# Fitting a minibinder to gamma-glutamylcyclotransferase

This site on bacterial gamma-glutamylcyclotransferase mixes aromatic and proline rings with charged side chains and exposed backbone. A binder must cover the greasy surfaces while offering partners to the polar groups it shields from water.

Target sequence: MTSEPNVIFTYGTLRPDLGDRPEAHAFRASATHLGPASFQGKLYAISWYPGVVDSTDPSDRVTGDLYEIGTGPDFFEKLDTYEGCAPPWPEPYEYIRAIRDVTFNGRTESAWIYLFNWPITNQTCIESGDFANHTPRSR

The starting binder has 64 residues and meets the target with two helices and a looping tail.

Starting sequence: NLMTPEEVAEEMEKMQEEAIEMVLKKGLSKEEAQALRRELKKRMGELMEKNGVDPSDFFFLLLN

All structures and binding effects here are computed, and none has been checked by experiment. Each mutant is built from and compared with the current lead, initially the starting design. Substitutions always refer to the binder and carry forward only when the mutant ranks higher.

## The tail and the charged helix positions

In the binder's tail, L62 rests against target G12 and T13. What does L62F do?

Result: The ranking is essentially unchanged. The phenylalanine meets target W48 instead, while its neighbors gain contacts, so the tail may be trading one comparable arrangement for another.

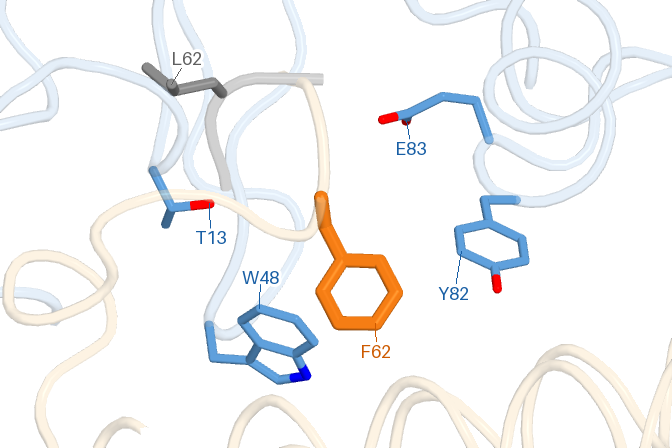
L62F near target T13, W48, Y82 and E83, with the old side chain gray, the new one orange and target residues blue. Each close-up shows one of several predicted models, with close polar atoms joined by dashes; the description keeps to bonds found in a majority of the models.

On helix 1, E13 forms a salt bridge with target K78 and a hydrogen bond to Y82. In the tail, L62 touches target G12 and T13, and N64 touches target Y95. How does E13A/L62E/N64K fare?

Result: It is predicted to weaken binding. K64 gains a salt bridge to target E83, but A13 has no stable partner and E62 only grazes target L18. These losses may outweigh the gain.

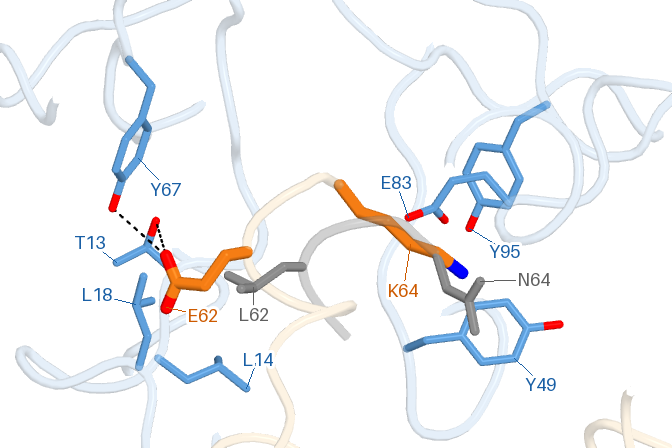
N64K and L62E among target L18, Y49, E83 and Y95.

K41 on helix 2 contacts target W48 and Y49, as does tail residue L61, while N64 meets target Y95. What follows from K41R/L61E/N64A?

Result: The mutant ranks lower. Although R41 pairs with target E94, the binder shifts and E61 moves to target F27. Charge at a formerly hydrophobic contact may be costly, but no substitution is isolated.

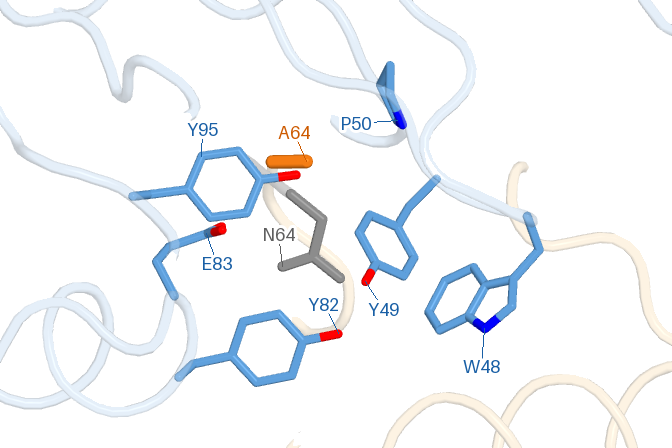
N64A near target P50, E83 and Y95.

R37 on helix 2 hydrogen-bonds to the backbone of target Y82 and E83, lies against G84 and W89, and pairs with E94. What is the effect of R37L?

Result: Predicted binding weakens. Leucine touches target W89 and W118 but cannot make arginine's polar bonds. The binder shifts and its E13 loses its contacts, suggesting that R37 helps position both helices.

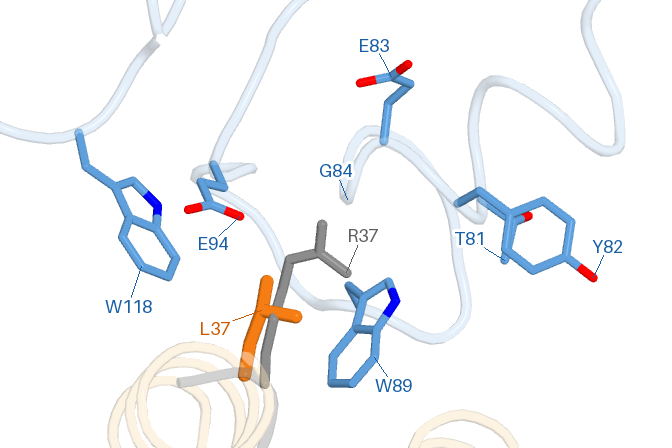
R37L among target Y82, E83, W89, E94 and W118.

E10 on helix 1 has no lasting target contact. How does E10G compare?

Result: It ranks about level. Glycine also finds no partner, and binder Q16 loses its hydrogen bond to the backbone of target Y82 at little apparent cost.

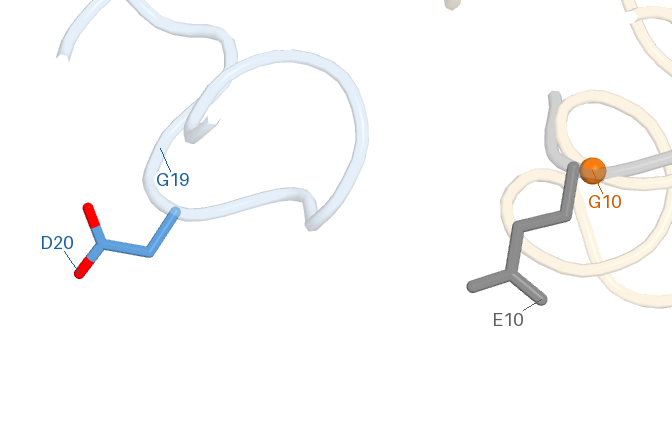
E10G with target G19 and D20.

P5 on helix 1 has no stable partner, R37 holds its polar network around target E83 and E94, and tail residue S56 touches target F131 and A132. What happens with P5G/R37N/S56M?

Result: The mutant ranks far lower and cannot be placed reliably on the target. Asparagine is probably too short to replace arginine, consistent with R37L, though the other substitutions may contribute.

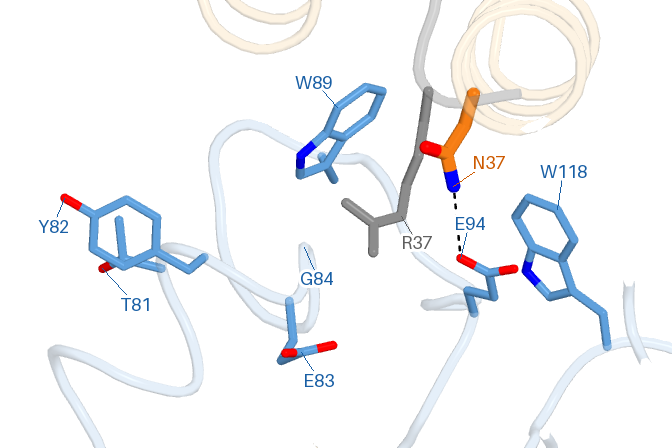
R37N with target Y82, E83, W89 and E94.

## Along helix 1

Binder L24 leans on target P88. What does L24I change?

Result: Predicted binding stays similar. Isoleucine keeps the proline contact, so either branching pattern seems acceptable here.

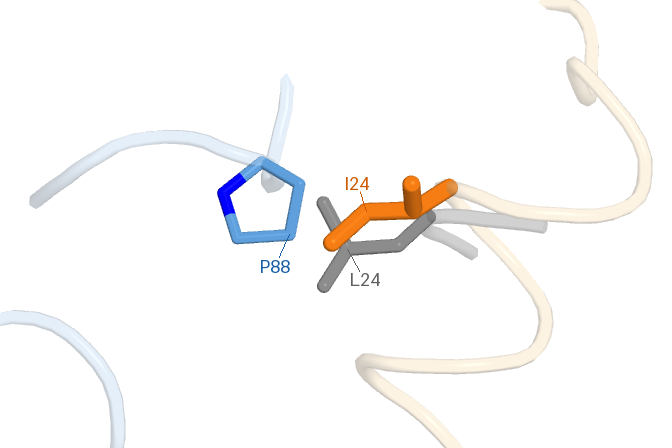
L24I beside target P88.

Binder I20 nestles among target T81, Y82, P88 and W89. Where does I20A rank?

Result: It ranks lower. Alanine reaches only target P88, and binder E13 and E17 lose polar bonds to the target. A larger hydrophobic side chain probably fills this hollow and steadies the helix.

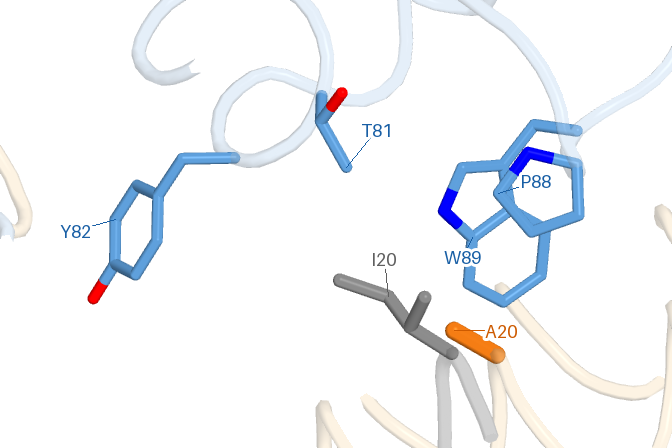
I20A among target T81, Y82, P88 and W89.

Near the binder's N terminus, P5 makes no persistent contact. What comes of P5E?

Result: The rank hardly moves. Glutamate forms a salt bridge with target R21, but a peripheral ion pair may add little when water competes for both charges.

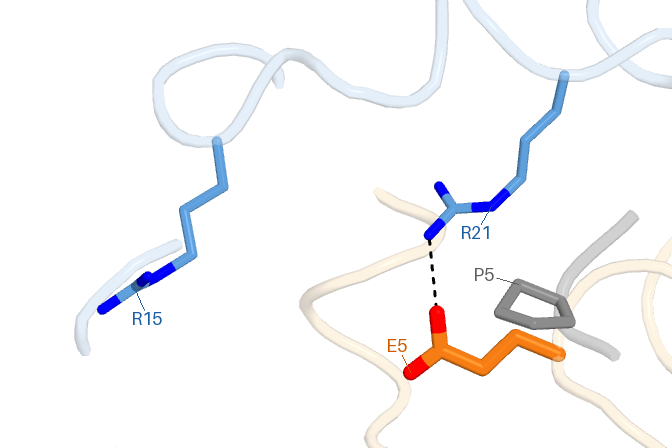
P5E near target R15 and R21.

Binder E6 has no regular partner, E13 engages target K78 and Y82, and tail residue F60 brushes target E83. How does E6L/E13R/F60V perform?

Result: It is predicted to weaken binding. L6 reaches target P22 and V60 reaches target F27, but R13 retains only a glancing contact with target Y82. Reversing the charge beside target K78 is a plausible, unproven cause.

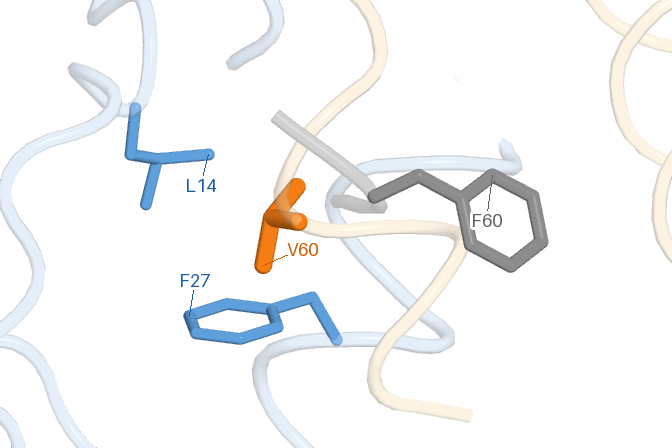
F60V near target L14 and F27.

## The proline-rich loop and the binder's C terminus

Q34 on helix 2 touches target P90 and W118 and hydrogen-bonds to the backbone of P92. What does Q34H do?

Result: It is predicted to strengthen binding, and the mutant becomes the current lead. Histidine hydrogen-bonds to the backbone of both target prolines and lies against them and W118, which binder R37 now also touches. A flat, polar ring appears to suit this mix of rings and exposed backbone.

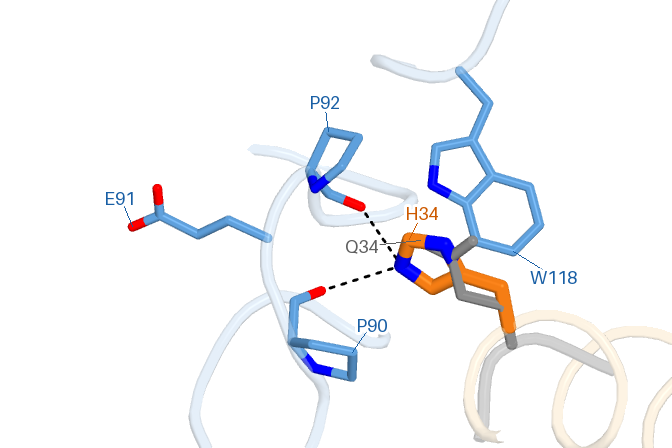
Q34H beside target P90, E91, P92 and W118.

In the current lead, Q16 on helix 1 touches target Y82. Tail residue F59 contacts target L14, L18, E23, A24 and F27, and N64 hydrogen-bonds with target G12, E83 and Y95. How does Q16M/F59P/N64Q compare?

Result: It ranks higher and becomes the current lead, retaining H34. M16 stays on target Y82, P59 touches target L14, and Q64 meets target Y11 and E83. Binder K41, F60 and L61 gain contacts with target E94, I8 and Y82, respectively. Methionine may suit the tyrosine ring and proline may organize the tail, but their contributions are not separated.

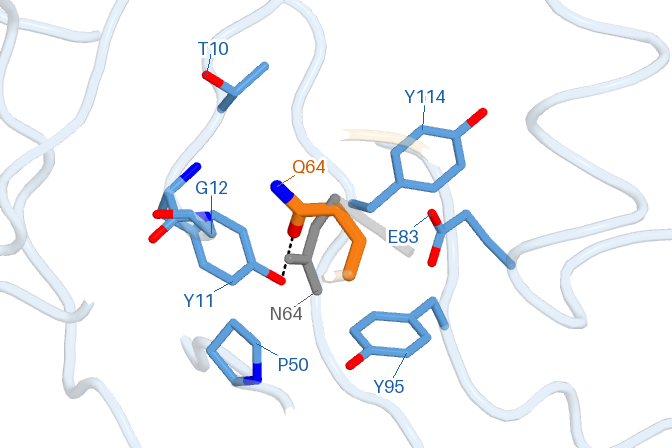
N64Q among target Y11, G12, E83 and Y95.

Binder H34 holds the target's proline-rich loop, S56 touches target A132, and Q64 meets target Y11 and E83. What is the effect of H34Q/S56F/Q64N?

Result: The mutant ranks lower. F56 reaches target F131 and H134, and N64 makes backbone hydrogen bonds with target Y11 and G12. However, Q34 loses the hydrogen bond to target P90 and the contact with W118. Given the Q34H result, removing histidine probably contributes.

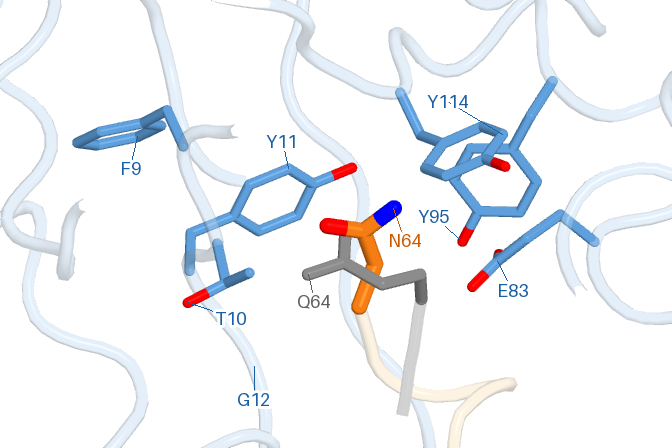
Q64N near target Y11, G12, E83 and Y114.

## Hydrophobic contacts of helix 1 and the tail

Binder L24 rests on target P88, while tail residues D57 and L62 skim target L18 and W48, respectively. What happens with L24K/D57L/L62F?

Result: Predicted binding is little changed. K24 keeps the proline contact, probably through its hydrocarbon stem. L57 remains loosely engaged, and F62 settles against target Y82.

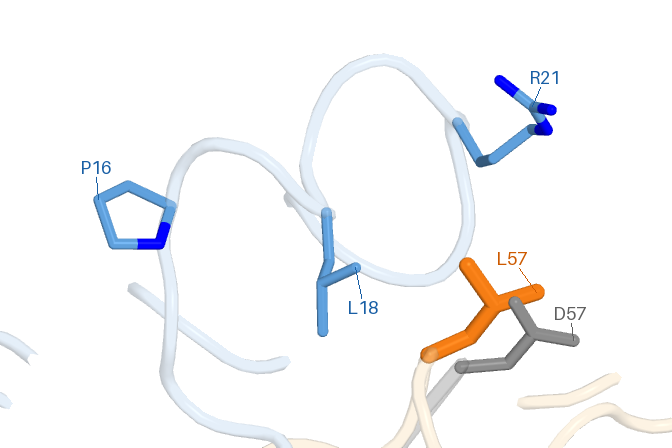
D57L near target P16, L18 and R21.

Binder I20 fills the hollow beside target Y82 and W89, L24 meets target P88, and F60 contacts target I8, T10, F27 and L79. How does I20M/L24K/F60E fare?

Result: It ranks about the same. M20 and K24 preserve their positions' contacts, consistent with a need for bulk at position 20. E60 has no stable partner, and the contacts do not explain why this costs so little.

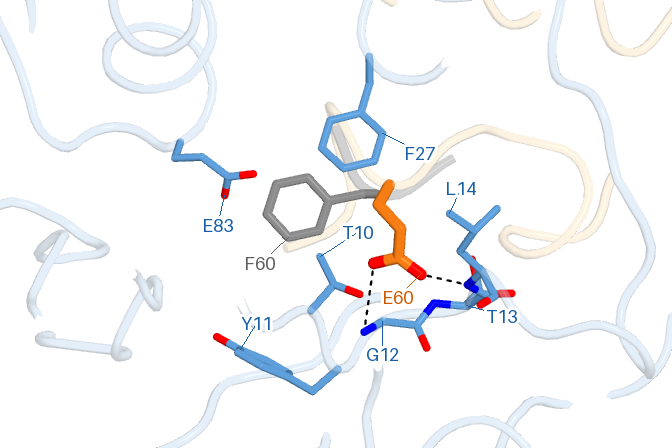
F60E with target T10, L14, F27 and E83.

Tail residue L63 lies against target G12 and W48. What follows from L63I?

Result: There is no clear change in rank. Isoleucine moves to target Y49, P50 and Y95, apparently exchanging one adequate surface for another.

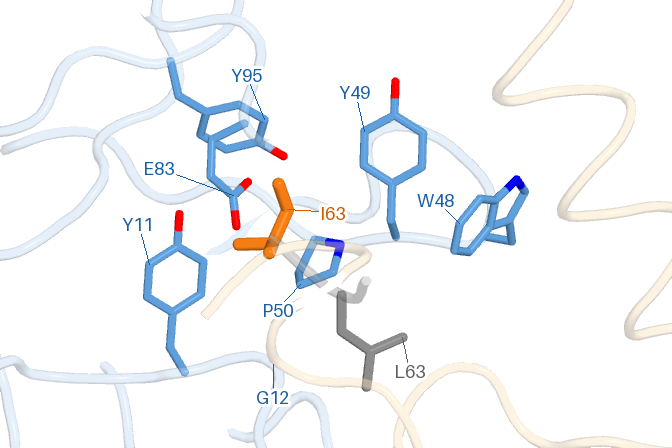
L63I among target G12, W48, Y49, P50 and Y95.

Tail residue D57 only grazes target L18. What does D57L do alone?

Result: It ranks alongside the current lead. Leucine makes fuller contact with target R15 and L18, but this patch seems to offer little benefit.

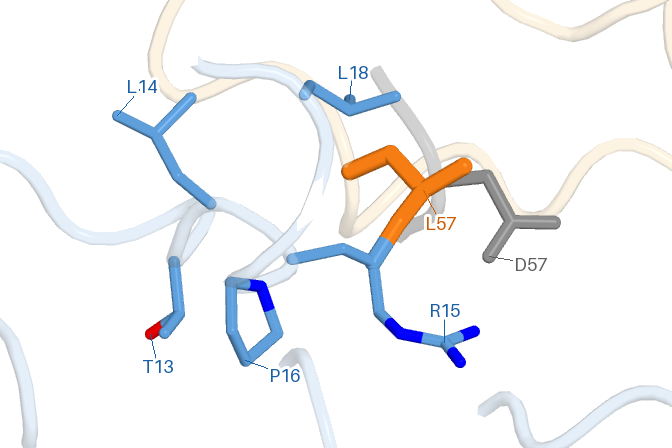
D57L beside target R15, P16 and L18.

Tail residue S56 sits against target A132. How does S56G compare?

Result: Modelled binding holds steady. Glycine just brushes target T13, suggesting that the serine contact is dispensable.

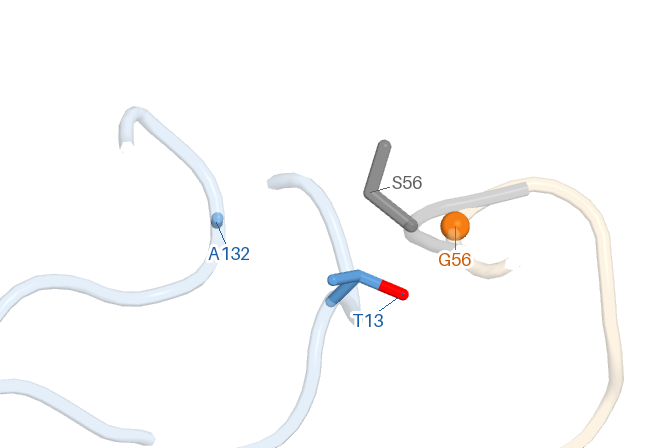
S56G with target T13 and A132.

Tail residue P59 touches target L14. Where does P59W rank?

Result: It ranks roughly level. Tryptophan reaches target F27 and R28, while binder F60 loses contacts and binder L62 and L63 gain others. The tail seems to compensate, so proline is apparently not essential.

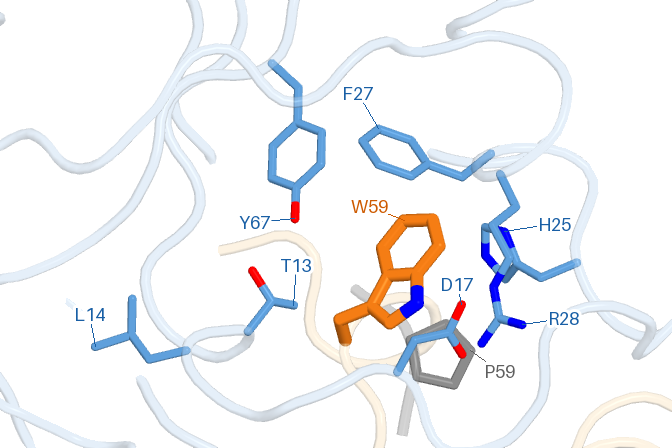
P59W near target L14, F27 and R28.

## The whole interface

The best design is Q16M/Q34H/F59P/N64Q. It ranks far higher than the start, and its interface is predicted with confidence.

Final sequence: NLMTPEEVAEEMEKMMEEAIEMVLKKGLSKEEAHALRRELKKRMGELMEKNGVDPSDFPFLLLQ

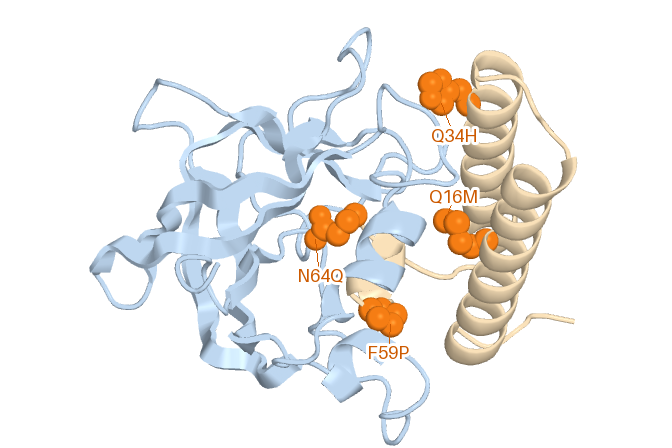
The final complex, with the target pale blue, the binder pale orange and side chains that differ from the start as orange spheres.

The predictions favor an interface carried by the helices. Binder position 37 calls for arginine, which reaches the target's backbone and E94. Position 34 does better with histidine than glutamine against target P90, P92 and W118. Position 20 suits a sizable hydrophobic side chain, such as isoleucine or probably methionine. Binder M16, P59 and Q64 are favored as a group, though the tail accepts many substitutions.

The models argue against replacing binder R37 with a shorter, uncharged residue or trimming I20 to alanine. Less certainly, they disfavor alanine or arginine at position 13 and glutamate at 61 or 62, each seen only in combination. Extra contacts at the rim or along the tail do not by themselves improve predicted binding.